Designing a minibinder against an Escherichia coli DUF559 domain-containing protein

Target sequence: MRDNCKNMIRKRYEHAGLTMYEKLKGVKLIRQYPVDVAGNKYFIDGYDPVNNVAVEIDESHHKRQVKSDAIRQKRIEDYLGCKFFRCAIS

Starting binder, 94 residues: QETTLDLPESRAALARARRFIGAALRAERADPSASPYGVGLGIEEVRVEPDAIALRVRGRRLRFAFDPIPDSEADDDDPRVYRNIIYTFLRSLQ

Structure prediction before any mutation:
């Protein structure tokens, strides 16, 4: 029960951030957009295919994964030629 | 020239945190150097409405509307998260 509540809260934060991005920029985001880079499967929180922007809503608890997040971002950027917009929520 | 930003899935959390977010934005307006993000956001006016926070930011009017959709887990929401989302997007307007 407690773990399910935390997952729902995290999804609510992600949804709020992505929805605000859509309203502020006047765009539509594809949620959980799949990217496969040489067998490495990633999911972008919200992808804007018109402007080629990857939008991610980051929690502070993931700061200890900085190196793996940088590798992931670089792979996605190289594959899509996209920009990243990151919203740090804590 | 008013831009409305809706947060429909966060009504219960933002309703309870509306005063907190409004106070933070007013403090940022009053003293931009005290911003936790180290930059002034250009806030010129803050109005806390029953279901929204209305701002004027560098001449641009913004309204963050709060959808009244009940959420049984809203008591666990951290109002600082919604504040930080708003700050990030206000910074992106620079």
């Amino acid at each position: 029960m407690r773990d399910n509540c935390k997952n729902m809260i995290r999804k609510r934060y992600e949804h709020a951030g992505l929805t605000m991005y859509e309203k502020l920029k006047g765009v539509k985001l594809i949620r959980q957009y799949p990217v496969d880079v040489a067998g490495n499967k990633y999911f972008i929180d919200g992808y804007d295919p018109v402007n080629n922007v990857a939008v991610e809503i980051d929690e502070s608890h993931h700061k200890r994964q900085v190196k793996s997040d940088a590798i992931r971002q670089k792979r996605i950027e190289d594959y899509l030629g996209c920009k990243f917009f990151r919203c740090a929520i804590s | 020239q008013e831009t409305t930003l809706d947060l429909p899935e966060s009504r219960a959390a933002l309703a309870r945190a509306r005063r907190f977010i409004g106070a933070a934005l007013r403090a940022e307006r009053a003293d931009p150097s005290a911003s936790p993000y180290g930059v002034g956001l250009g806030i010129e006016e803050v109005r806390v409405e029953p279901d929204a926070i209305a701002l004027r930011v560098r001449g641009r009017r913004l309204r963050f509307a709060f959808d009244p959709i009940p959420d049984s887990e809203a008591d666990d929401d951290d109002p600082r998260v919604y504040r930080n989302i708003i700050y990030t997007f206000l910074r992106s307007l620079q």

The site lay along a target helix bearing Arg12, Tyr13, Gly17, Met20, Tyr21, Lys23 and Leu24, and along a neighbouring stretch bearing Phe85, Cys87 and Ile89. The starting binder covered it with its second helix, the acidic loop before that helix, and its first strand. All structures and binding effects described here were predicted by computer, and none was measured.

1. The mutant E9N, D71K, N84W was much less likely to bind than the starting design, by the model. Binder Asn84 had lain against target Ile89 and hydrogen-bonded to its backbone, while Glu9 only grazed the target and Asp71 had no lasting contact. Tryptophan may have been too bulky there, but no reliable complex emerged to show it.

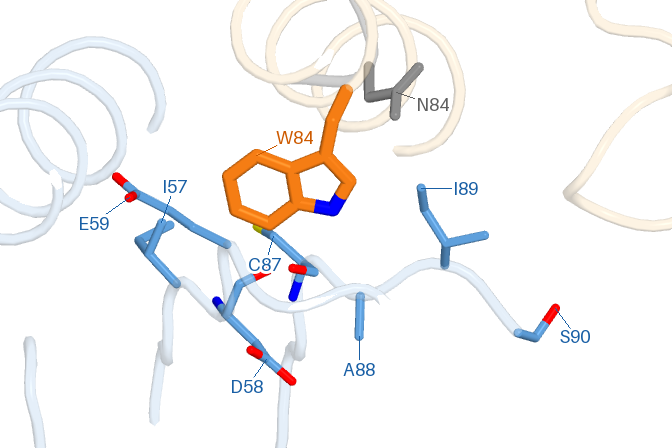
N84W near target Cys87, Ala88 and Ile89, with the old side chain gray, the new one orange and target residues blue. Dashes in these pictures mark polar contacts in a single prediction; a bond that most other predictions lack is treated as absent in the text.

2. T3I with I85L gave a poorer predicted binder, whose placement was uncertain. Binder Thr3 had no regular partner, whereas Ile85 sat among target Gly17, Met20, Cys87 and Ile89. Leucine is just as hydrophobic but branches farther from the backbone, so shape may have mattered.

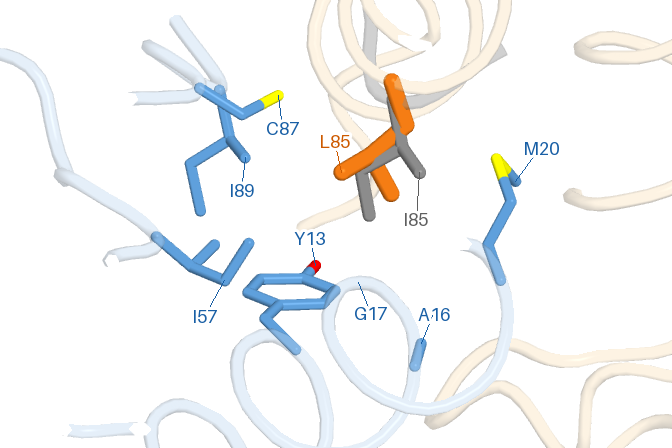
I85L among target Gly17, Met20, Cys87 and Ile89.

3. Combining E73D, N84A and I85F made binding far less likely, by the model. Binder Glu73 had touched target Met8. Alanine could not supply the side-chain hydrogen bond of Asn84, and phenylalanine perhaps crowded the space around Ile85. With no dependable pose, these effects could not be separated.

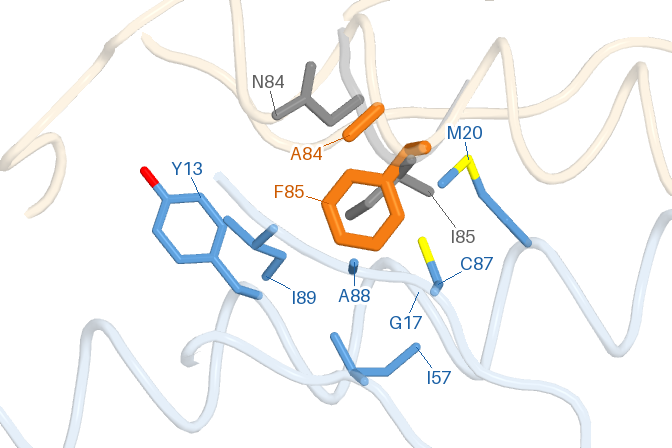
I85F and N84A near target Met20, Cys87 and Ile89.

4. The mutant E45S, E73D, F89L was a much better predicted binder. Binder Leu89 kept phenylalanine's contacts with target Met20, Tyr21, Leu24 and Phe85, but no longer reached Gly17. Asp73 formed a backbone hydrogen bond to target Arg12, and position 45 stayed off the interface. The binder shifted, bringing Phe66 onto target Met20, while Ile85 left that residue and Asn84 lost its hydrogen bond. The smaller leucine may have let the helix seat better, although no mutation was tested alone. All three were carried forward in the best design so far.

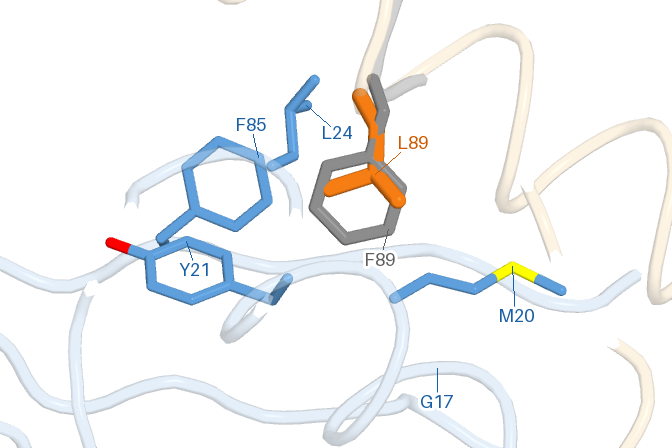
F89L against target Met20, Tyr21, Leu24 and Phe85.

5. With D77Y and L89W, the design became a far poorer predicted binder than the best so far. Binder Asp77 had formed a salt bridge with target Arg12, whereas tyrosine merely brushed target Tyr13. Trp89 hydrogen-bonded to the backbone of target Gly17 and extended its packing to Gly17, Val55 and Cys87 as the binder moved. The extra contacts evidently did not make up for the lost charge pair, or the large ring was itself a burden.

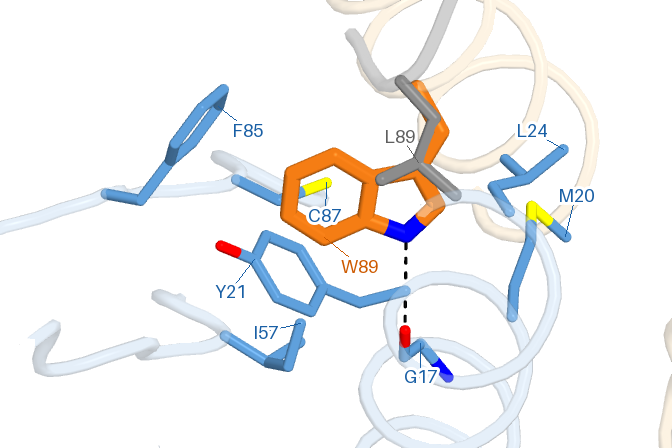
L89W among target Gly17, Met20, Tyr21, Leu24, Phe85 and Cys87.

6. D77W plus L89E was also much less likely to bind, by the model, and could not be placed reliably. The binder lost the charge that paired with target Arg12 and gained one facing target Met20, Leu24 and Phe85. Burying a carboxylate among nonpolar groups is usually costly, so either change could have been responsible.

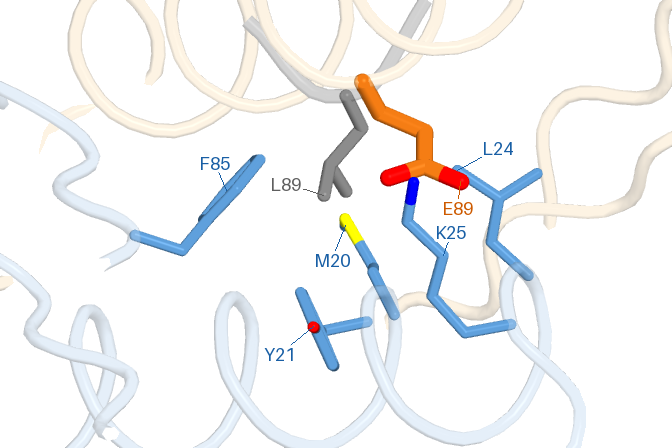
L89E overlaid on the earlier design's pose, near target Met20, Tyr21, Leu24 and Phe85.

7. The pair R60L and L62V produced a far poorer predicted binder with no settled position. Both residues, on the binder's fourth strand, had engaged target Leu24: Arg60 through a hydrogen bond to its backbone, and Leu62 through packing. Leucine's side chain cannot donate that bond, and valine may have been too short.

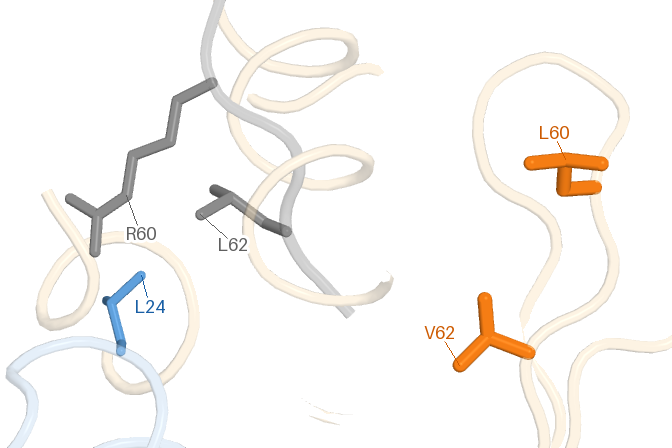
R60L and L62V overlaid on the earlier design's pose, beside target Leu24.

8. By the model, L62M, D76E and V81T together left the design much less likely to bind. Binder Leu62 had rested on target Leu24 and Val81 on target Tyr13 and Ile89, while Asp76 was peripheral. Threonine resembles valine in shape but would bring a hydroxyl into a nonpolar contact. That explanation remained tentative, since the complex was poorly defined.

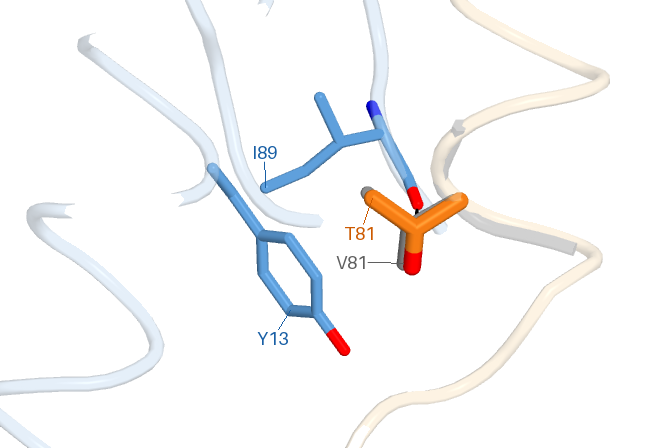
V81T beside target Tyr13 and Ile89.

9. A74E with D78T was a much poorer predicted binder, lacking a trustworthy pose. Binder Ala74 had only skimmed target Arg12, and Asp78 had made a backbone hydrogen bond to target Tyr13. Threonine retains the same backbone atoms, so any harm from it may have come through a changed loop shape.

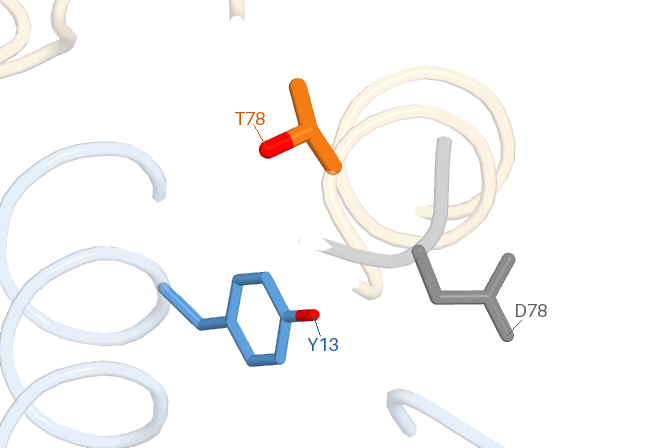
D78T overlaid on the earlier design's pose, next to target Tyr13.

10. The mutant D78F, L93S was far less likely to bind, by the model, which found no convincing arrangement for it. Binder Leu93 had covered target Leu24, a job for which serine is small and polar. Replacing Asp78 may also have disturbed the loop beside target Tyr13.

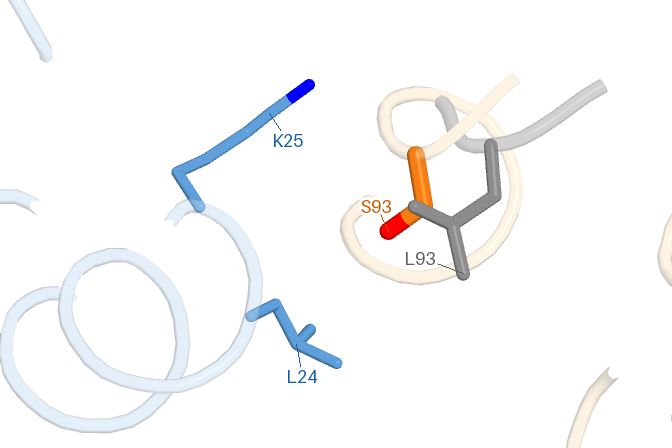
L93S near target Leu24 and Lys25.

11. F64M, Y82E and L89F yielded a far poorer predicted binder that did not dock reliably. Binder Phe64 had lain on target Met20, and Tyr82 on target Tyr13 and Ala16, so two aromatic contacts were altered at once. Position 89 regained its original phenylalanine, but the accompanying mutations prevented a clean comparison with leucine.

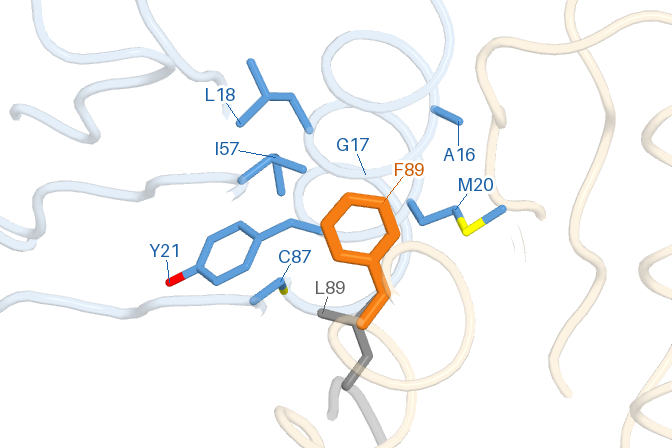
L89F overlaid on the earlier design's pose, near target Gly17, Met20 and Tyr21.

12. After D73L and I85F, the design was much less likely to bind, by the model, and its pose was unresolved. Binder Asp73 had made the backbone hydrogen bond to target Arg12, and Ile85 had fitted against target Gly17, Cys87 and Ile89. As in mutant 3, a ring at position 85 accompanied a large drop, suggesting limited room.

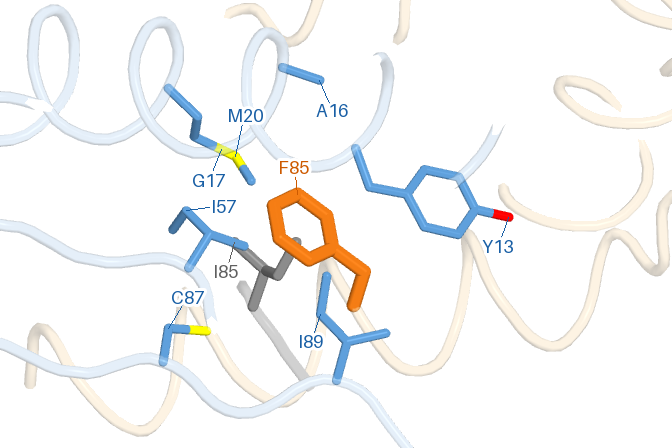
I85F among target Gly17, Met20, Cys87 and Ile89.

13. A74W and S92E made a much poorer predicted binder, for which no credible complex was obtained. Binder Ser92 had hydrogen-bonded to target Lys25 and touched target Phe85. Glutamate might seem a natural partner for lysine, but it may have been too long for this close approach. Alternatively, tryptophan may have crowded the loop near target Arg12.

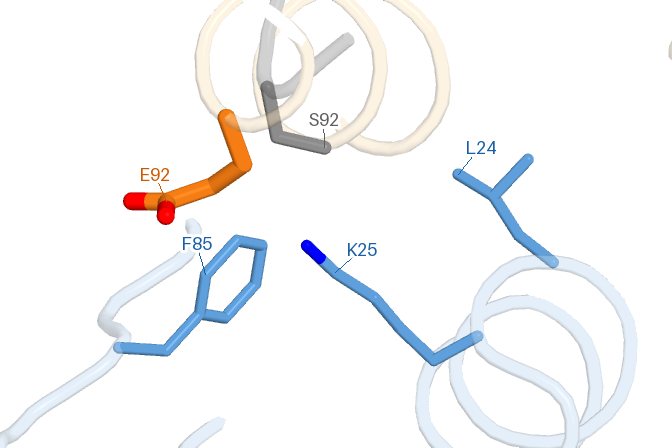
S92E near target Leu24, Lys25 and Phe85.

14. The mutant T3I, E9F was more likely to bind, by the model. Binder Ile3 only lightly touched target Lys23 and Leu24, and Phe9 made no lasting contact. The pose changed, however: binder Leu5 returned to target Met20 and Lys23, Asp6 recovered its starting salt bridge with Lys23, and Phe66 left Met20. The gain thus seemed indirect, perhaps from a better-positioned first strand. Both mutations were kept, making this the best design so far.

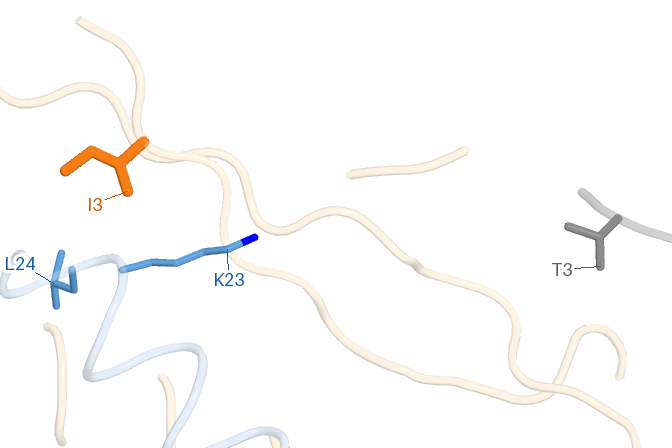
T3I near target Lys23 and Leu24, with the old binder overlaid on the new pose.

15. I85L with R91E was a poorer predicted binder than mutant 14. Binder Leu85 retained all of isoleucine's partners and added target Ile57, while position 91 stayed out of contact. Binder Asp77 gained a hydrogen bond to target Tyr13, but Tyr82 lost target Ala16 and Met20, and Leu89 lost target Phe85. Leucine at 85 may have fitted locally at its neighbours' expense.

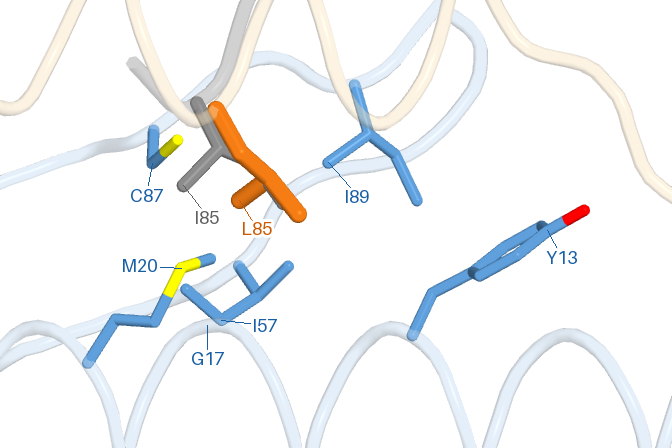
I85L among target Gly17, Met20, Ile57, Cys87 and Ile89.

16. The model rated P50R with T88S far less likely to bind and could not position it with confidence. Binder Pro50 had been off the interface, whereas Thr88 had leaned on target Phe85 and Cys87. Losing threonine's methyl group may have loosened that contact, or losing proline may have unsettled the binder's own fold.

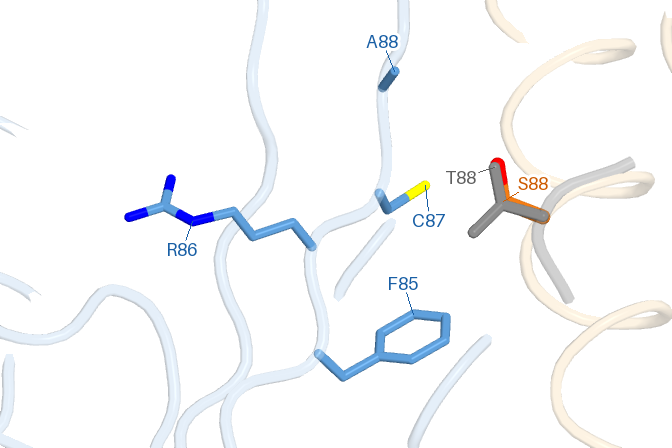
T88S beside target Phe85 and Cys87.

17. Y82A, I85L and S92P together gave a far poorer predicted binder of uncertain placement. All three lay on the binder's second helix. Alanine removed the ring covering target Tyr13, Ala16 and Met20, and leucine reshaped the contact at target Cys87. Proline lacked serine's hydroxyl for bonding to target Lys25 and could have distorted the helix.

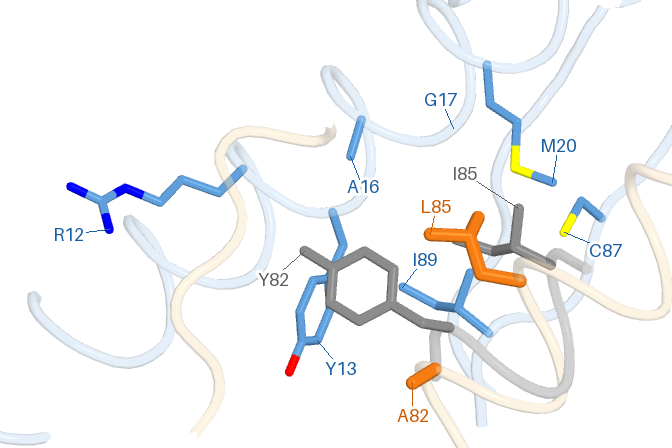
I85L and Y82A near target Tyr13, Ala16, Met20 and Cys87.

18. D73Q with Y82A was less likely to bind, by the model. Binder Asp73 by then barely reached target Cys5, and glutamine made no regular contact. Ala82 lost tyrosine's packing on target Tyr13, Ala16 and Met20, and Leu89 slipped off target Phe85. Binder Pro8 and Asp77 gained hydrogen bonds to target Arg12 and Tyr13, respectively, but these apparently could not replace the missing ring.

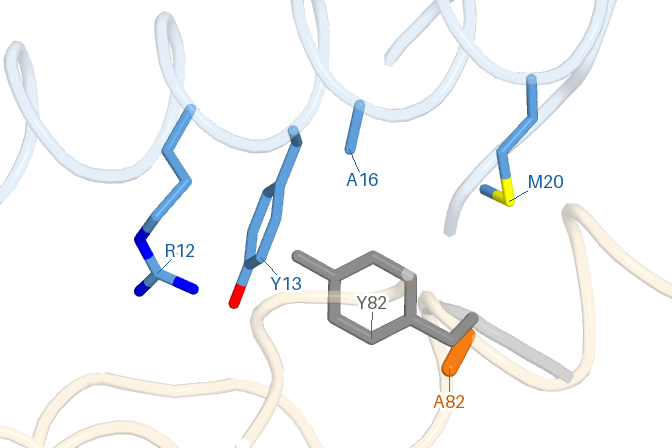
Y82A facing target Tyr13, Ala16 and Met20.

The best design overall was mutant 14, carrying T3I, E9F, E45S, E73D and F89L. It was a much better predicted binder than the start, and its interface was modelled with confidence.

Final sequence: QEITLDLPFSRAALARARRFIGAALRAERADPSASPYGVGLGIESVRVEPDAIALRVRGRRLRFAFDPIPDSDADDDDPRVYRNIIYTLLRSLQ

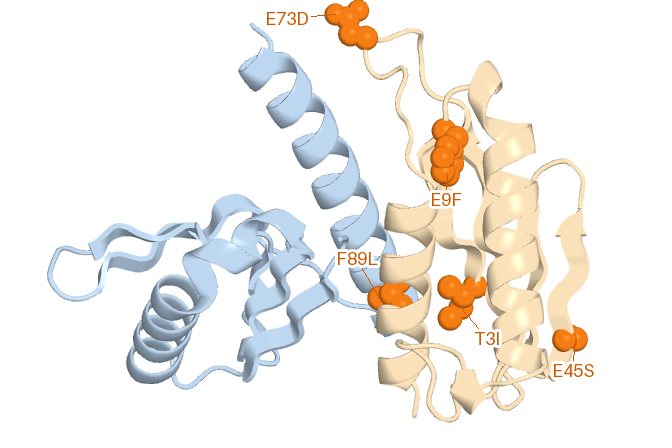
The final complex, with the target pale blue, the binder pale orange and side chains that differ from the start as orange spheres.

The predictions favored a closely fitted hydrophobic face on the binder's second helix, although mutations always came in groups, so single-position preferences remained inferences. That face comprised Val81 and aromatic Tyr82 over target Tyr13, branched Ile85 by target Gly17 and Cys87, Thr88 on target Phe85, and medium-sized Leu89 among target Met20, Tyr21 and Leu24. Binder Leu5, Leu7 and Phe64 added cover for target Met20, as Leu62 and Leu93 did for target Leu24.

Around this core, the predictions favored acidic Asp6 and Asp77 opposite target Lys23 and Arg12, Asp78 in the loop by target Tyr13, and small, polar Ser92 at target Lys25. They argued against large rings at binder positions 85 and 89, leucine at 85, charged or polar groups on the nonpolar face, and trimming Tyr82.